Biochemist: The target is a CHRD domain-containing protein from Pseudomonadota: MGNGMWQYQQNGQPPLRGEGCSALYTNLKGALVLSGPDGDYKGALMTFWGPDVPSPPSVSTIKVTLDQADGQPQTVSAFNYASPNGKVGAISLAVPTIQALLDNMTDQQSFDIAIEGKSVIHLEWQNGLAARDRLNHCVSGQSGP

The starting design is a 63-residue minibinder: LKFVDPGSEKAKKKFLKRLKTILEQAAYHFKKLKDQGDKFSEEEREYIKFMYDDFKDPDKYFQ

The predicted pose of the binder on its target:
Amino acid sequence: MGNGMWQYQQNGQPPLRGEGCSALYTNLKGALVLSGPDGDYKGALMTFWGPDVPSPPSVSTIKVTLDQADGQPQTVSAFNYASPNGKVGAISLAVPTIQALLDNMTDQQSFDIAIEGKSVIHLEWQNGLAARDRLNHCVSGQSGP
Amino acid sequence: LKFVDPGSEKAKKKFLKRLKTILEQAAYHFKKLKDQGDKFSEEEREYIKFMYDDFKDPDKYFQ
């Protein structure tokens, strides 16, 4: 995986409830999953997974500082929760539409999420336009039968 | 990039309906990486196993 890698969920057999489109970016430090629309939910989700992200006993809403290196840091309300076995924490950011997510993807992009001034996960991707195109192809139904 | 404010109880309920899918997607991806083990170094396989073991059986989260 080197500096990090993309992996895509695409096939004619969705293993998930009403959800067929996602993309993983991962390196040795953490992971980001981009999830397309699901059932009645029209938006997209960006979910960051890492061992330094807090693992609360139940899903909570917290404020995080998101720094994307190409703009001003922003304060975002996010869902914070734990993995099924509790060894990594999660931050999910809700995006209004999948198109808003796709339109803002660049080929190289960084994400730093801080809670109370302390960085809990930092990821930098490459090949983001290829990932955008693969995810867009899945959500538009152009991946074929 | 603008984000949805999850501060309402309605927004939290919508997220919770989606949470199982989110966990299943992570498990799917790390299982797929685990199944490709020969492509990865020993350090990379250890990371993948650590993540996969933490995500397997996502139904357990809802028990």

Where do they meet?

Structural biologist: The binder's opening loop lies along the target's strands near V76 and A94. Helix 1 crosses the sheet from F79 past W49 to Q7, and helix 2 reaches the target's loop around N85. The structures and binding changes are all computed, with nothing measured.

Biochemist: The first candidate is K14I, in helix 1, where the lysine grazes target Y41. Would it make a better binder?

Structural biologist: Probably not; the prediction looks unchanged. Isoleucine rests against Y41, but binder K12 loses a hydrogen bond to the target. The starting design remains the incumbent.

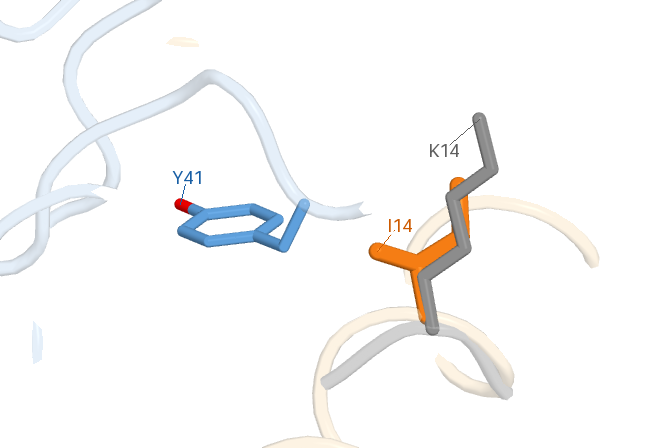
K14I beside target Y41, with the old side chain gray, the new one orange and target residues blue. Only one of the repeated predictions is pictured each time, with dashes for its possible hydrogen bonds; the description keeps to bonds found in a majority of the models.

Biochemist: In the opening loop, P6 touches target T61, S77, A78 and F79. Does P6A improve on the incumbent?

Structural biologist: Yes, predicted binding improves, and this becomes the incumbent. Alanine keeps the F79 contact and forms a backbone hydrogen bond with target S77. The likely reason is that it supplies the backbone NH that proline lacks.

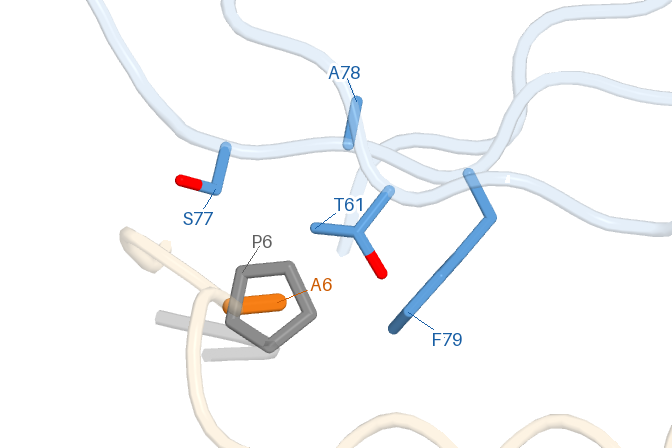
P6A with target T61, S77, A78 and F79.

Biochemist: F30 in helix 1 covers target L24, T26 and A31, and K60 in helix 3 hydrogen-bonds to target N85. Would F30N with K60R be an improvement?

Structural biologist: No, a predicted setback. Asparagine finds no lasting contact, and arginine only brushes N85. Uncovering a largely nonpolar patch is a plausible cause, though either swap could contribute.

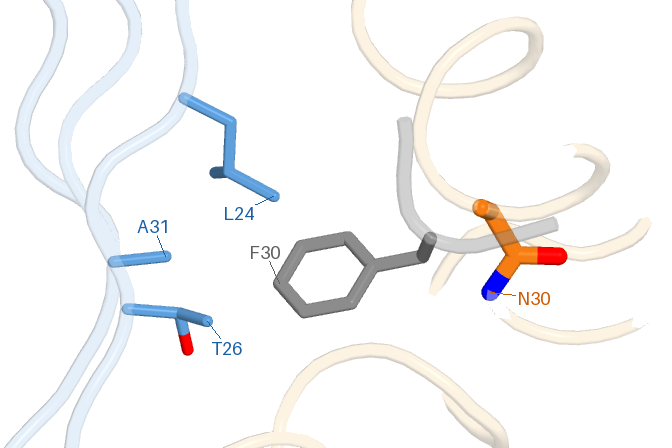
F30N with target L24, T26 and A31.

Biochemist: In helix 2, D54 hydrogen-bonds to target S83 and the backbone from N85 to V88, while F55 meets target W49, S83, P84 and V88. Does D54E with F55D make the binder stick better?

Structural biologist: No, predicted binding stays roughly level, so the incumbent stays. Neither new residue holds a steady contact. The binder makes small gains elsewhere, but the contacts don't explain why such losses cost so little.

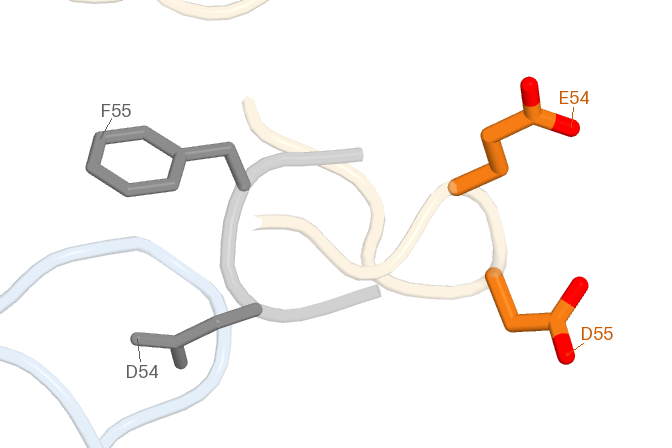
D54E and F55D, with the old binder overlaid on the new pose and no target residue near enough to draw.

Biochemist: Next, M51F with D54Y replaces that aspartate and a helix 2 methionine touching target V88. Does it bind less well?

Structural biologist: Yes, less well in the model. Phenylalanine meets target G30, and tyrosine lies against the N85 loop without aspartate's hydrogen bonds. The previous candidate lost those bonds too and held level, so the added bulk may be the trouble.

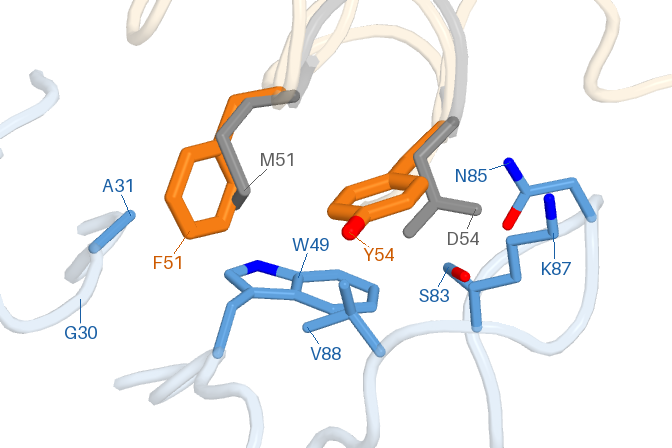
M51F and D54Y with target G30, W49, S83, N85, K87 and V88.

Biochemist: The incumbent's A6 pairs with target S77 and touches F79. Is A6S tolerated?

Structural biologist: Yes, with predicted affinity unchanged, so alanine stays. Serine keeps both interactions, which fits the idea that the backbone NH is what counts.

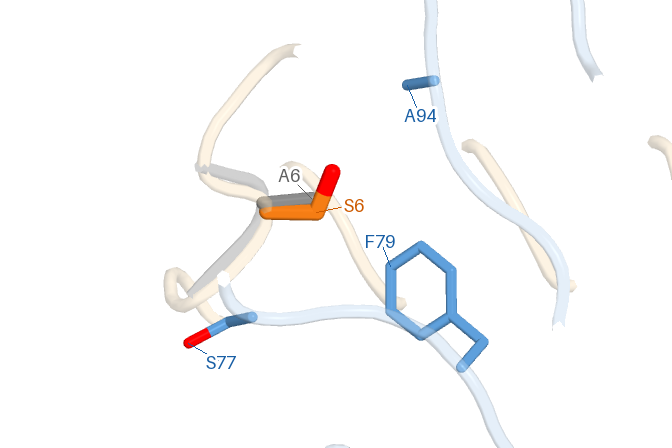
A6S with target S77, F79 and A94.

Biochemist: F15 in helix 1 nestles among target L45, V59, F79, Y81 and S92. Would F15T make the binder better?

Structural biologist: Probably not; it looks worse. Threonine reaches only F79, and binder K12 loses its hold on target V59. A small polar side chain presumably leaves this hydrophobic hollow underfilled.

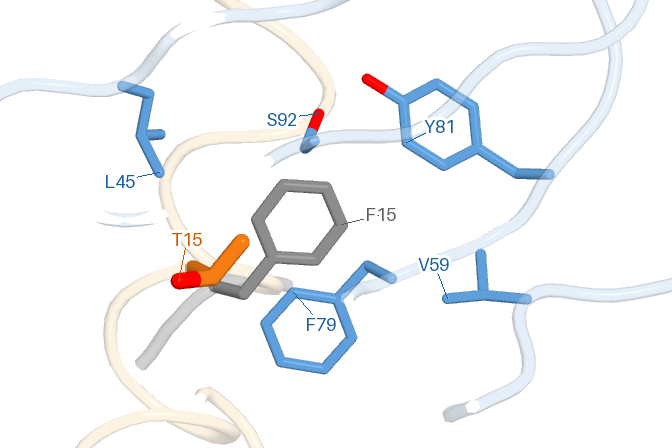
F15T with target L45, V59, F79, Y81 and S92.

Biochemist: The binder's L1 touches target L101 and N104, and its backbone bonds to Q68 and Q74. Does L1Y improve binding?

Structural biologist: No, predicted binding declines. Tyrosine touches Q68 and N104 and keeps the Q74 bond, but loses L101 and the Q68 bond. Neighboring contacts shift too, suggesting the larger ring unsettles the loop.

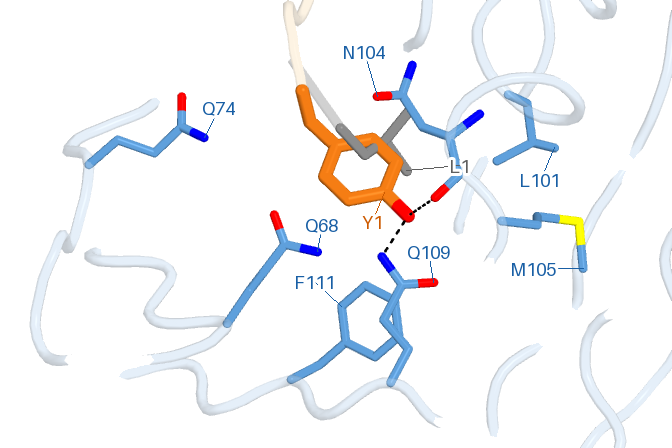
L1Y with target Q68, Q74, L101 and N104.

Biochemist: F30 still covers the target's L24 patch, and L33, a helical turn along, touches target M5 and Q7. Would F30I with L33Y improve our hit?

Structural biologist: No, the model calls it a setback. Tyrosine hydrogen-bonds to the M5 and Q7 backbone and reaches target L24 and T26, while isoleucine scarcely meets L24. Both candidates lacking F30 fare worse, which hints that its ring matters, but neither isolates it.

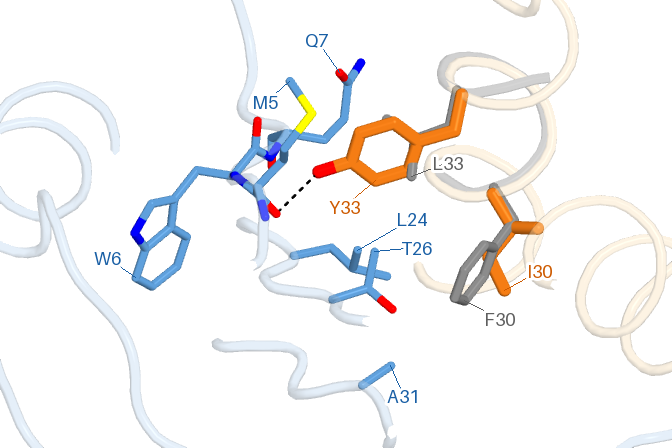
F30I and L33Y with target M5, Q7, L24, T26 and A31.

Biochemist: F3 in the opening loop sits among target M46, L66, V76, L93 and V95, its backbone bonded to Q74. Does F3I tighten binding?

Structural biologist: No, predicted binding stays about where it was. Isoleucine keeps L66, V76 and the Q74 bond, and that shallower hydrophobic contact apparently suffices. Phenylalanine stays.

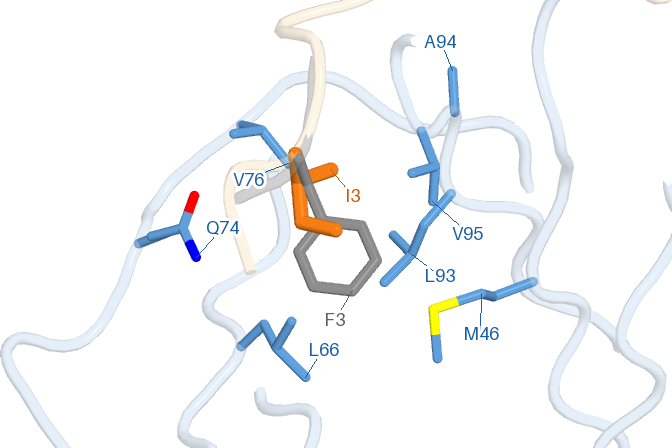
F3I with target M46, L66, Q74, V76, L93 and V95.

Biochemist: K60Q alone replaces the lysine bonded to target N85. Does it bind less well than the incumbent?

Structural biologist: No, just as well by prediction, and the incumbent stays. Glutamine only skims N85, so that bond seems dispensable. This shifts suspicion toward F30N in the earlier pair, although arginine is never tried alone.

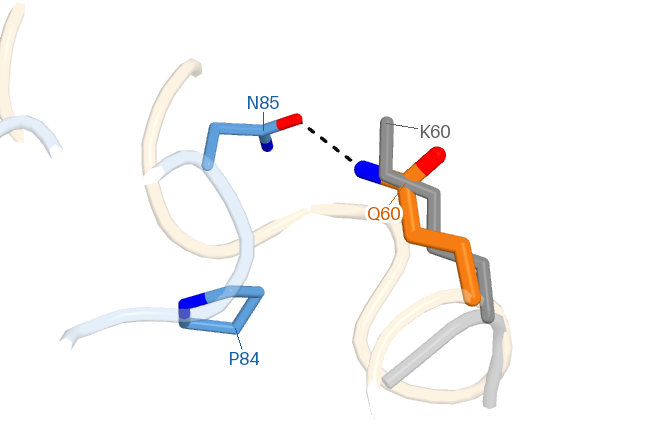
K60Q with target P84 and N85.

Biochemist: In helix 1, A26 touches target W49, while H29 lies against target Q7, Y8, A23 and L24 and hydrogen-bonds to S22. Is A26T with H29F tolerated?

Structural biologist: Yes, and predicted affinity even improves, making this the incumbent. Threonine adds contact with target V33 and a hydrogen bond to W49. Phenylalanine touches the same residues as histidine, without the S22 bond, and binder K32 gains a bond to the target's Y8 backbone. Fuller coverage of the sheet may explain the gain, but neither swap can be credited alone.

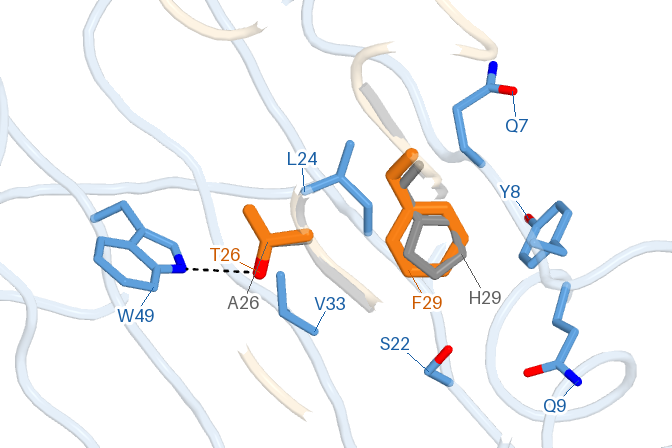
A26T and H29F with target Q7, Y8, S22, L24, V33 and W49.

Biochemist: Y61 in helix 3 leans on target P84. Would Y61F make the binder better?

Structural biologist: Probably not; it looks unchanged, so tyrosine stays. The ring now meets target V59, Y81 and A82, apparently trading one contact surface for a comparable one.

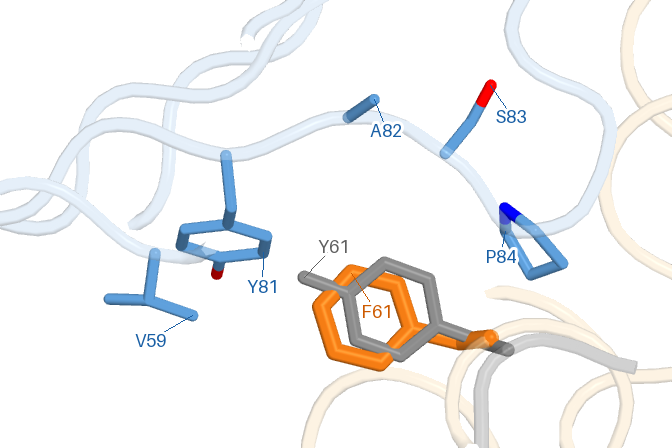
Y61F with target V59, Y81, A82 and P84.

Biochemist: Back to F3, in its hydrophobic pocket by target L66 and V76. Does F3Y improve on the incumbent?

Structural biologist: No, predicted binding is on a par, and we keep F3. Tyrosine retains most of the pocket, losing M46 and the backbone bond to Q74. Taken with isoleucine, this suggests the pocket accepts varied nonpolar shapes.

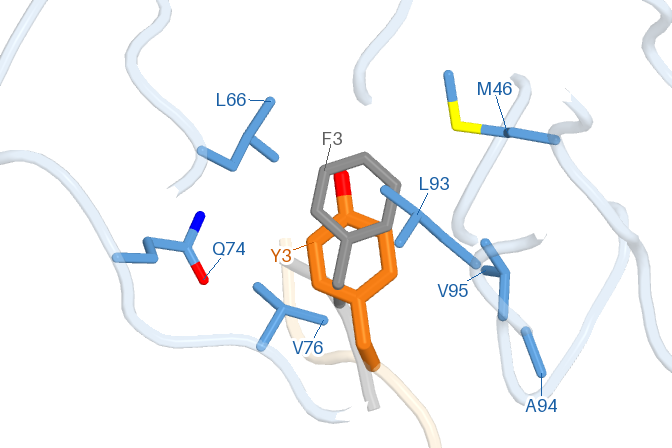
F3Y with target M46, L66, Q74, V76, L93 and V95.

Biochemist: Now L33R alone, replacing the leucine against target M5 and Q7. Would that be an improvement?

Structural biologist: No, it is a large predicted setback. Arginine hydrogen-bonds to target Q7, T26 and the M5 backbone, while binder T26 and K32 lose their bonds to the target. Tyrosine also added bonds here in a weaker candidate, so bulky polar groups may fit poorly, with arginine perhaps paying extra to bury its charge.

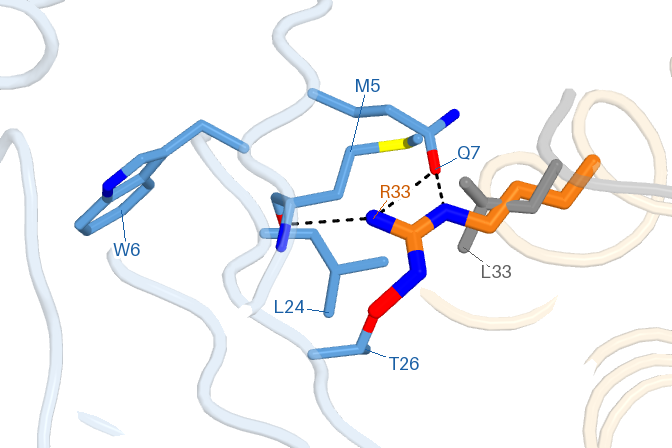
L33R with target M5, Q7, L24 and T26.

Biochemist: Q36, late in helix 1, hydrogen-bonds to target Q7. Does Q36K make the binder stick better?

Structural biologist: No, predicted binding stays roughly the same, and the incumbent stands. Lysine also bonds to Q7, so either donor seems adequate. Binder T26 loses its bond to target W49 at no evident cost.

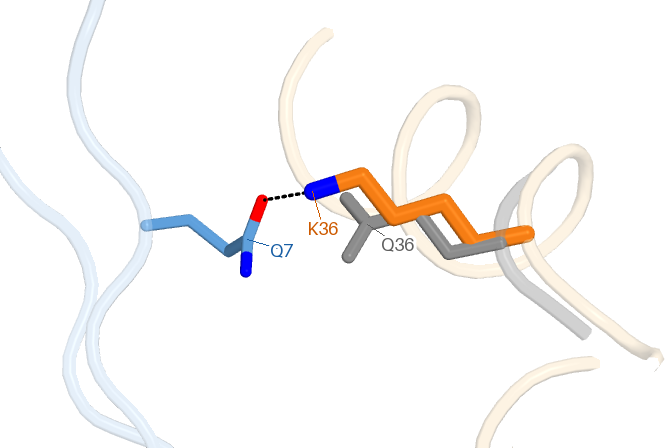
Q36K with target Q7.

Biochemist: Which design comes out best?

Structural biologist: The one carrying P6A, A26T and H29F. It is predicted to bind better than the start, and its modelled interface is confident: LKFVDAGSEKAKKKFLKRLKTILEQTAYFFKKLKDQGDKFSEEEREYIKFMYDDFKDPDKYFQ

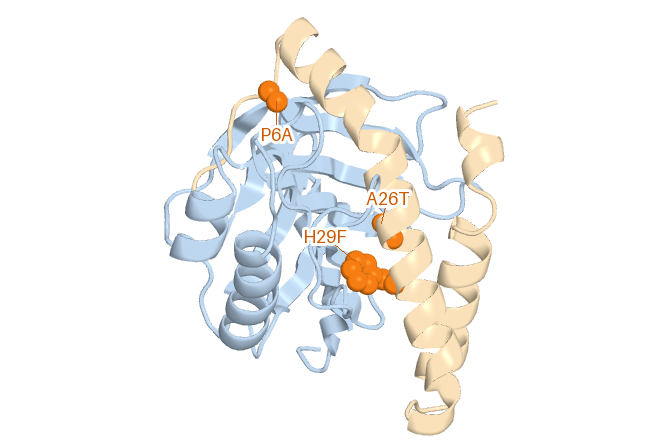
The final complex, with the target pale blue, the binder pale orange and side chains that differ from the start as orange spheres.

Biochemist: So what does this target want from a binder?

Structural biologist: The predictions favor an opening loop with leucine at binder position 1, a sizeable hydrophobic residue at 3, and a small residue at 6 whose backbone NH can pair with target S77. Along helix 1, they favor phenylalanine at 15 in the hollow by target F79 and Y81, threonine at 26 together with phenylalanine at 29, probably phenylalanine at 30, and leucine at 33.

Binder positions 14, 36, 60 and 61 tolerate the single swaps tried, and 54 and 55 seem less important than their contacts suggest. The predictions argue against proline at 6, tyrosine at 1, a small polar residue at 15, aromatics at both 51 and 54, and especially arginine at 33, despite the hydrogen bonds it makes.